A valine on one of the target's strands lay at the center of this site, with a small loop on one side and a stretch of more polar strand residues on the other. The target was a bacterial HicB family antitoxin from a type II toxin-antitoxin system, and the binder was a nanobody. All structures and binding effects described here were computed, and none was measured.

Target sequence: MKRFLVIIEQGKDNFSAYAPDLPGCVATGATYDDTLATMYEAIEFHLEAMIEDGEEIPSSPFSMTAYLAVPEPALRKAA

Starting nanobody: EVQLVESGGGLVQAGGSLRLSCVASGITSISKQMAWYRQPPGNERDWVATIIDDFTYYADSVKGRFTVSRDNAKNTLYLQMNSLEPEDTATYYCWDQNRRIWGQGTLVTVSS

The two are predicted to dock like this:
Amino acid sequence: MKRFLVIIEQGKDNFSAYAPDLPGCVATGATYDDTLATMYEAIEFHLEAMIEDGEEIPSSPFSMTAYLAVPEPALRKAA
Amino acid sequence: EVQLVESGGGLVQAGGSLRLSCVASGITSISKQMAWYRQPPGNERDWVATIIDDFTYYADSVKGRFTVSRDNAKNTLYLQMNSLEPEDTATYYCWDQNRRIWGQGTLVTVSS
């Protein structure tokens, strides 16, 4: 079982997903959940193609993400 | 018989620009997910750019310099390459994701 970080971005009317450790592996969907499910299939397909081409599947280094909430600095007032 | 044919490669000086085209024949439309890859001399094929629906994605090394686009009426995928560097020297390949087919490649050589 290998783990891949997936980044999901919201577009105008849909979502897209990519994996930083799998360059070129992408998916889209109408909802967040649909996009995540499609991305799972896209990763499976991408790994299958890499194996067929004789490529090494990337190591999954331990990685973590976080969001930090910081206050927005006050804007300098014009004189 | 489905084929992807790349064109627009050639010799260009560093800082120059090229526009690559990939024309699909034997099919009525290119897939919603199309990509460009490149293979530098003596190296493995590397991902360059992908267009899927309204989204575009780029390898870090080309971001801001290359633009992928398509014209569905012409069954054509494009790669606009600006600010070319010698490290961009490679054979560039078009990839149709859904059909799992490659083009024949077009050579781009960037001289210093």

Residues are numbered sequentially along each chain, without an antibody numbering scheme. At the start, the binder's Gln33, Ile52 and Tyr57 surrounded that valine, target Val26, while its CDR3 reached target Phe45 on a helix. Each step was compared with the baseline, meaning the best design up to that point.

## Step 1: Tyr57Leu

Tyr57Leu, in the binder's CDR2, was computed to be unfavorable. The tyrosine had hydrogen-bonded to target Ser16 and rested against Tyr18 and Val26. Leucine removed both the ring and the hydroxyl, and with no reliable model of the complex, the two losses could not be separated.

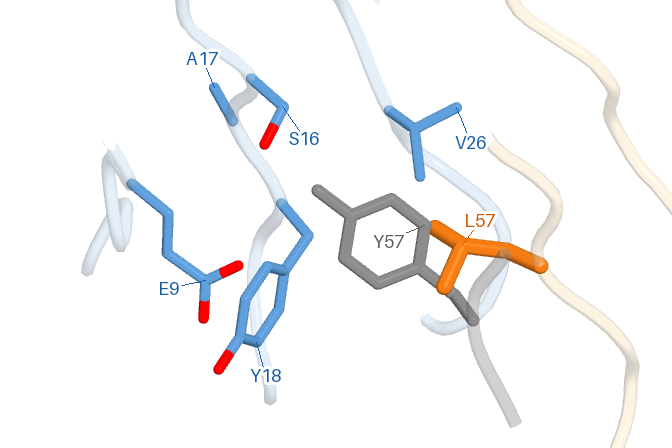
Tyr57Leu near target Ser16, Tyr18 and Val26, with the old side chain gray, the new one orange and target residues blue. These views use one predicted model apiece and draw its polar contacts as dashes; the text follows the consensus of the predictions, so the two can differ.

## Step 2: Phe55Leu

Phe55Leu, also in CDR2, came out behind in the prediction. The ring had covered target Gly11, Asn14, Phe15, Ser16 and Thr28. The variant's placement was uncertain, but leucine was probably too small for that broad patch.

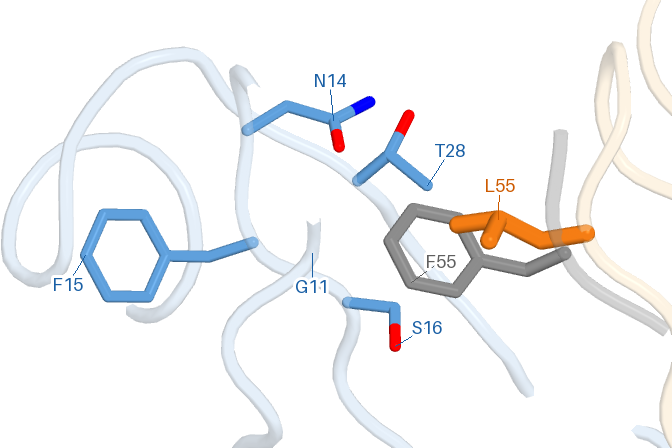
Phe55Leu, laid onto the earlier design's pose, with target Gly11, Asn14, Phe15, Ser16 and Thr28.

## Step 3: Asp53Ser and Arg100Asn

Together, Asp53Ser in CDR2 and Arg100Asn in CDR3 were expected to reduce affinity. The aspartate had hydrogen-bonded to target Thr28, and the arginine had lain against target Phe45. Both replacements were shorter, but no dependable pose emerged and neither swap could be blamed individually.

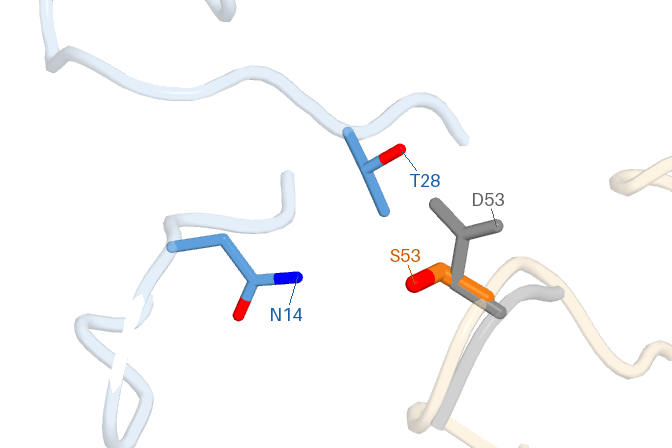
Asp53Ser beside target Asn14 and Thr28.

## Step 4: Ile52Glu

The CDR2 swap Ile52Glu was predicted to be harmful. Isoleucine had contacted target Val26, Ala27 and Thr28. The variant could not be placed with confidence, though a carboxylate may have been costly to bury on this uncharged strand.

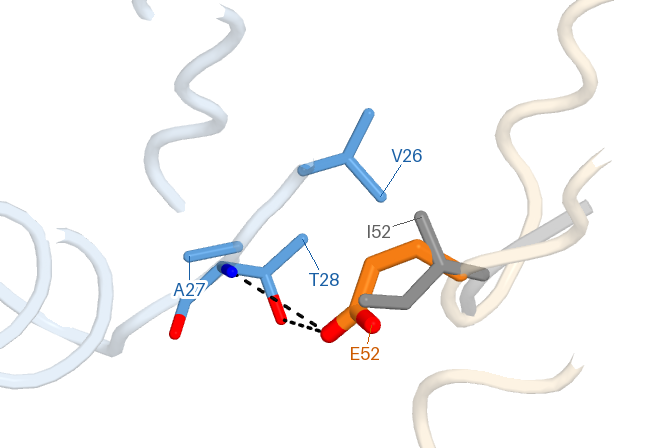
Ile52Glu over target Val26, Ala27 and Thr28.

## Step 5: Tyr57Phe

Tyr57Phe came out ahead in the prediction and became the baseline. Without its hydroxyl, the ring gave up the hydrogen bond to target Ser16 and the contact with Tyr18, and sat against Ser16, Val26 and Thr28. Binder Thr50 also reached Val26, while binder Asp53 lost Thr28 and Phe55 lost Gly11. Set beside the leucine result, this suggested that the ring mattered more than the hydroxyl.

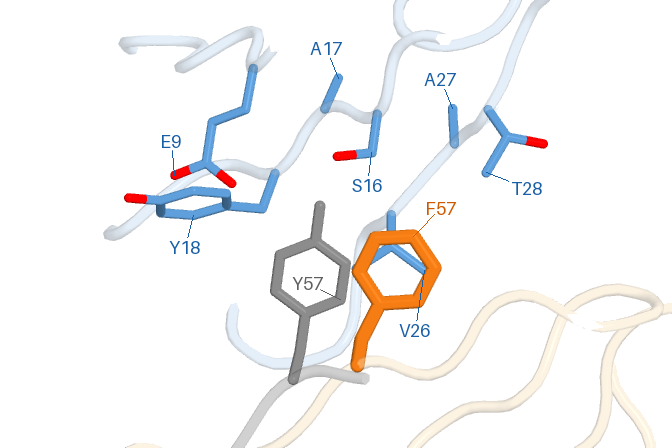
Tyr57Phe among target Ser16, Tyr18, Val26 and Thr28.

## Step 6: Phe57Asn

Phe57Asn was computed to be strongly unfavorable. A small polar amide replaced the ring that had covered target Ser16, Val26 and Thr28, and no trustworthy pose resulted. Lost nonpolar surface was a likely cause.

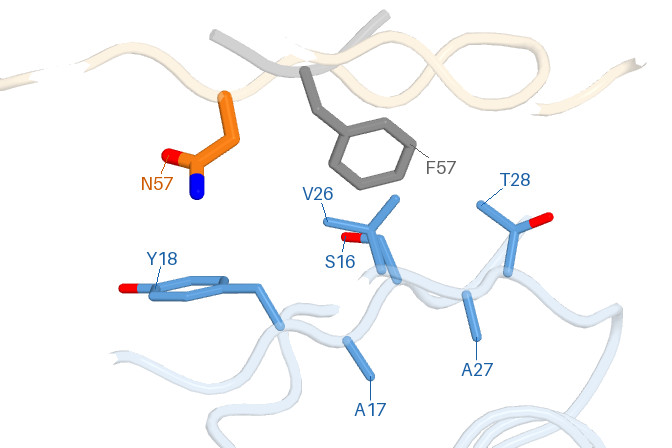
Phe57Asn facing target Ser16, Val26 and Thr28.

## Step 7: Thr50Tyr

With Thr50Tyr in CDR2, affinity was expected to fall sharply. The compact threonine had touched target Val26. A tyrosine probably needed more room than this central position offered, although the model was too uncertain to establish a clash.

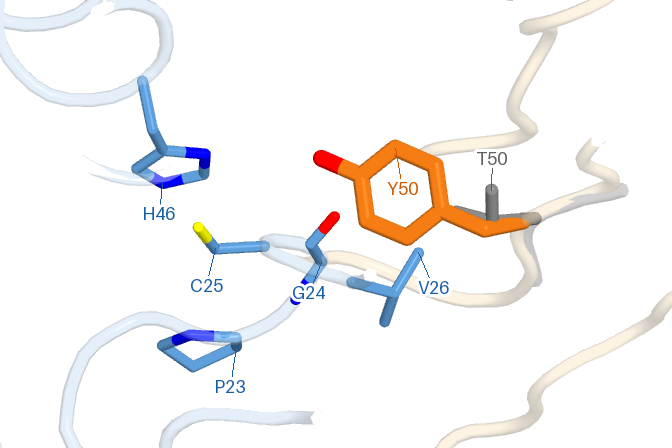
Thr50Tyr, laid onto the earlier design's pose, near target Pro23, Gly24 and Val26.

## Step 8: Arg100Gln

Arg100Gln fell far behind in the prediction. In this baseline, the CDR3 arginine both leaned on target Phe45 and formed a salt bridge with target Glu48. Glutamine, shorter and neutral, could not supply that charge pairing, and its complex was poorly defined.

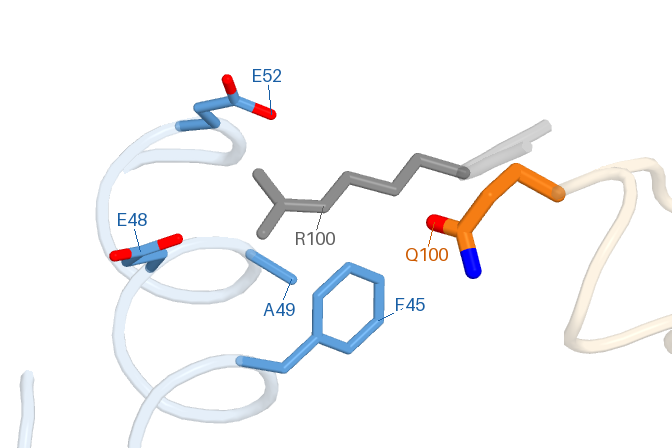
Arg100Gln near target Phe45 and Glu48.

## Step 9: Arg100Pro

Arg100Pro was predicted to be very harmful. Proline had neither the reach that had served target Phe45 nor a charge for Glu48, and it may also have distorted CDR3. No convincing pose was found.

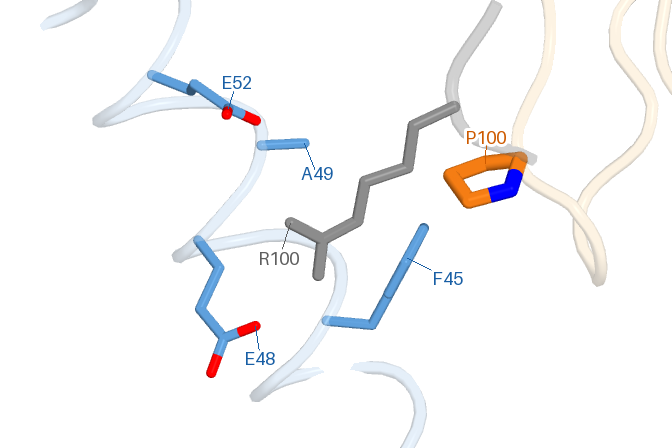
Arg100Pro beside target Phe45 and Glu48.

## Step 10: Arg100Trp

Arg100Trp was expected to reduce affinity greatly. An indole could in principle stack on target Phe45, but the binder's position became uncertain. Bulk apparently did not substitute for a flexible, charged side chain that also reached Glu48.

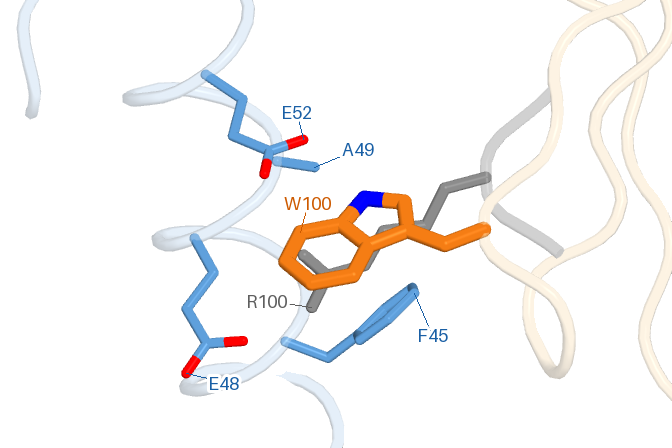
Arg100Trp with target Phe45 and Glu48.

## Step 11: Ile52Arg

Ile52Arg was predicted to be harmless but no real gain, so the baseline stayed. Isoleucine had touched target Val26 and Ala27, whereas arginine lay along Ala27 and Thr28 and hydrogen-bonded to the latter.

Binder Asp53 regained its bond to Thr28, and Phe55 picked up Gly11 and Phe15. In exchange, binder Thr50 left Val26, Phe57 left Thr28, and Arg100 lost its salt bridge. These shifts seemed to cancel, and they suggested that glutamate's earlier trouble had involved its negative charge more than its size.

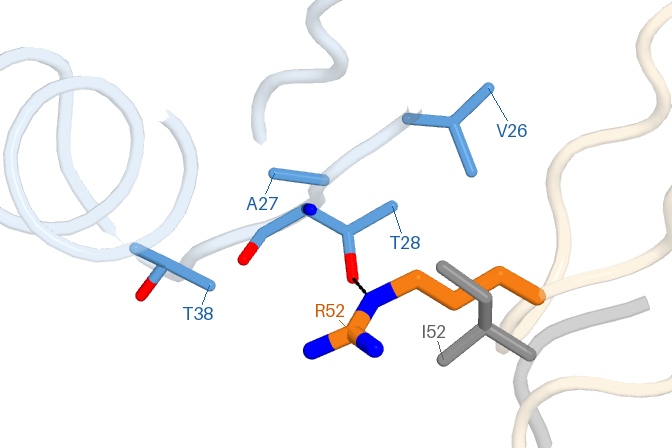
Ile52Arg along target Val26, Ala27 and Thr28.

## Step 12: Gln97Tyr

Gln97Tyr, in CDR3, was computed to be unfavorable. Glutamine had rested on target Phe45, and the tyrosine variant had no settled pose. The contacts did not explain the loss.

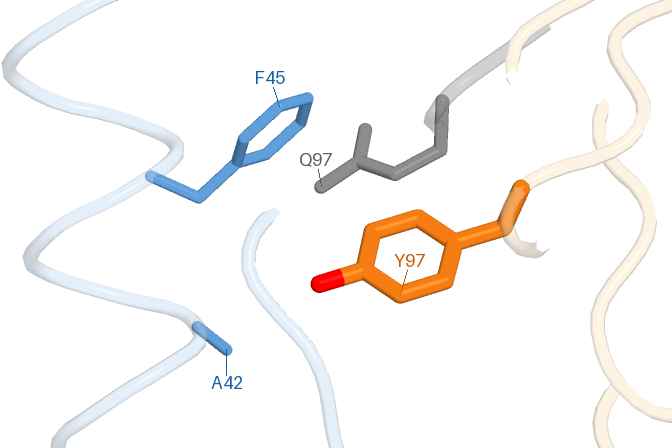
Gln97Tyr near target Ala42 and Phe45.

## Step 13: Arg100Tyr

Arg100Tyr came out behind in the prediction, though by less than tryptophan had. It too traded arginine's contacts with target Phe45 and Glu48 for a neutral ring, and the complex could not be modelled reliably.

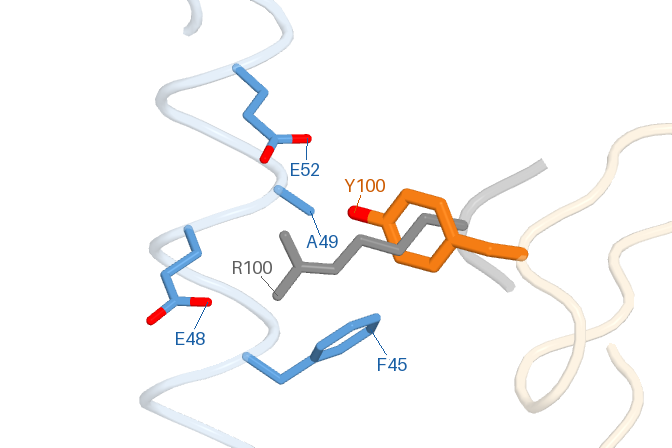
Arg100Tyr next to target Phe45 and Glu48.

## Step 14: Phe57Pro

Phe57Pro was expected to reduce affinity. Proline was unlikely to span target Ser16, Val26 and Thr28 as phenylalanine had, and its constrained backbone suits strands poorly. The pose was again doubtful.

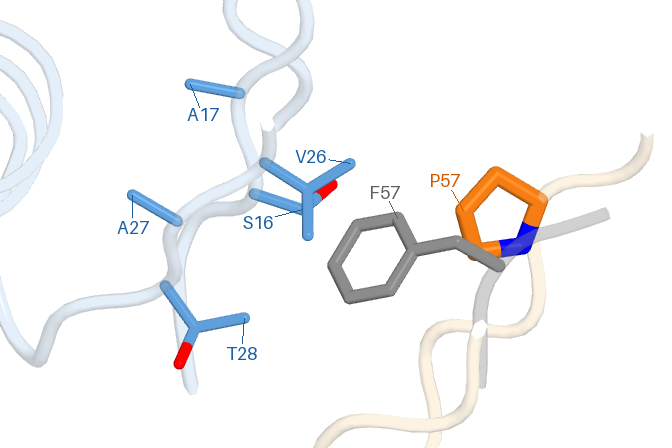
Phe57Pro opposite target Ser16, Val26 and Thr28.

## Step 15: Ile52Ala

Ile52Ala was computed to be favorable and was carried forward. Where isoleucine had pressed on target Val26 and Ala27, alanine only grazed Val26 and Thr28, and the binder shifted.

Binder Gln33 now met Val26, and Asp53 recovered its packing and hydrogen bond with Thr28. Binder Phe57 lost Ser16 and Thr28, and Gln97 lost Phe45. The benefit presumably came from letting neighboring residues settle differently, since alanine itself offered little contact.

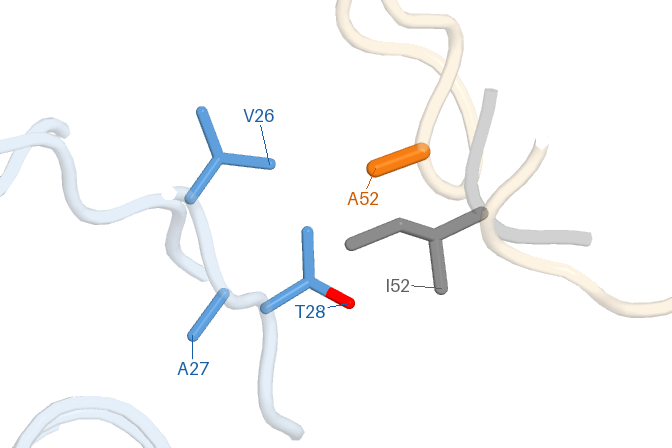
Ile52Ala above target Val26, Ala27 and Thr28.

## Step 16: Arg100Trp

On the new baseline, Arg100Trp was predicted to be very harmful once more. Both side chains contacted target Phe45, and this time arginine had no salt bridge to lose. The contacts left the drop unexplained, so pairing with Glu48 could not be the whole reason for the arginine preference.

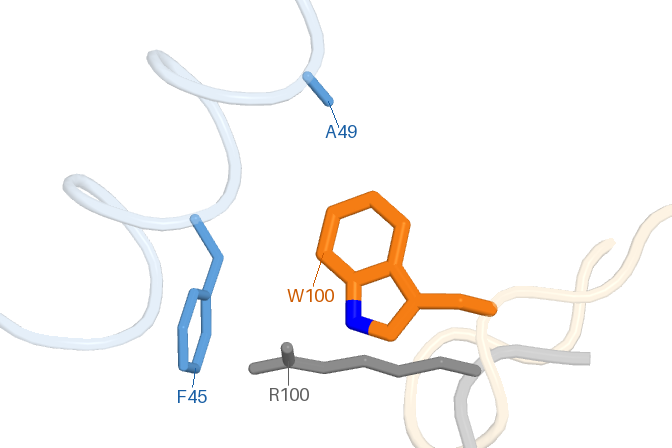
Arg100Trp against target Phe45 and Ala49.

## Step 17: Asp53Glu and Phe55Trp

Asp53Glu and Phe55Trp together were expected to enhance affinity, and both entered the baseline. The longer glutamate kept aspartate's contacts with target Thr28 and added a hydrogen bond to Asn14. Tryptophan covered phenylalanine's whole patch, extended to target Glu9 and Gln10, and also hydrogen-bonded to Asn14. Greater reach plausibly suited this broad, partly polar surface, but neither swap was tested alone.

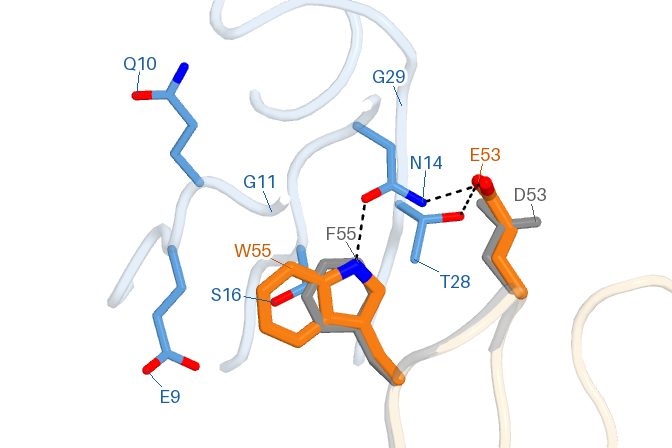
Asp53Glu and Phe55Trp with target Glu9, Gln10, Gly11, Asn14, Ser16 and Thr28.

## Step 18: Thr50Ser

Thr50Ser came out behind in the prediction. Serine still touched target Val26, but binder Gln33 lost both its packing on that residue and a hydrogen bond to its backbone. Binder Gln97 bonded to that backbone instead. Threonine's methyl group may have helped hold the original arrangement together.

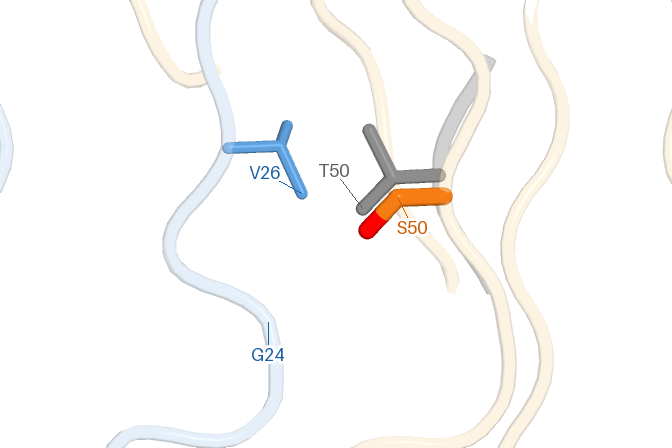
Thr50Ser near target Gly24 and Val26.

## What the predictions favor

The best design was the one from step 17, carrying Ile52Ala, Asp53Glu, Phe55Trp and Tyr57Phe. It came out far ahead of the start in the prediction, although its modelled interface earned only moderate confidence.

Final nanobody: EVQLVESGGGLVQAGGSLRLSCVASGITSISKQMAWYRQPPGNERDWVATIAEDWTFYADSVKGRFTVSRDNAKNTLYLQMNSLEPEDTATYYCWDQNRRIWGQGTLVTVSS

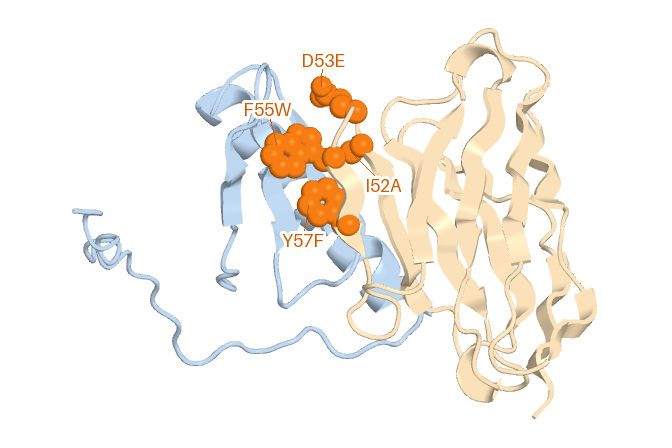
The whole final complex, with the target pale blue, the binder pale orange and side chains that differ from the start as orange spheres.

Around target Val26, the predictions favored an aromatic ring at binder position 57, preferably phenylalanine, and threonine at 50. Alanine did best at 52, where arginine was tolerated. Two unvaried binder residues completed this region: Gln33 bonded to the Val26 backbone, and framework Trp47 covered target Pro23 and Gly24.

Toward target Asn14 and Thr28, the favored combination was glutamate at 53 with tryptophan at 55, and binder Asp54 also bonded to Asn14. Target Phe45 was covered by binder Trp95 and Arg100, and no replacement tried matched that arginine. Framework Glu44 sat near target Glu55, a possible repulsion that went untested.

The predictions argued against non-aromatic residues at 57, leucine at 55, glutamate at 52, either tyrosine or serine at 50, and rings at 97 or 100, even with target Phe45 so close.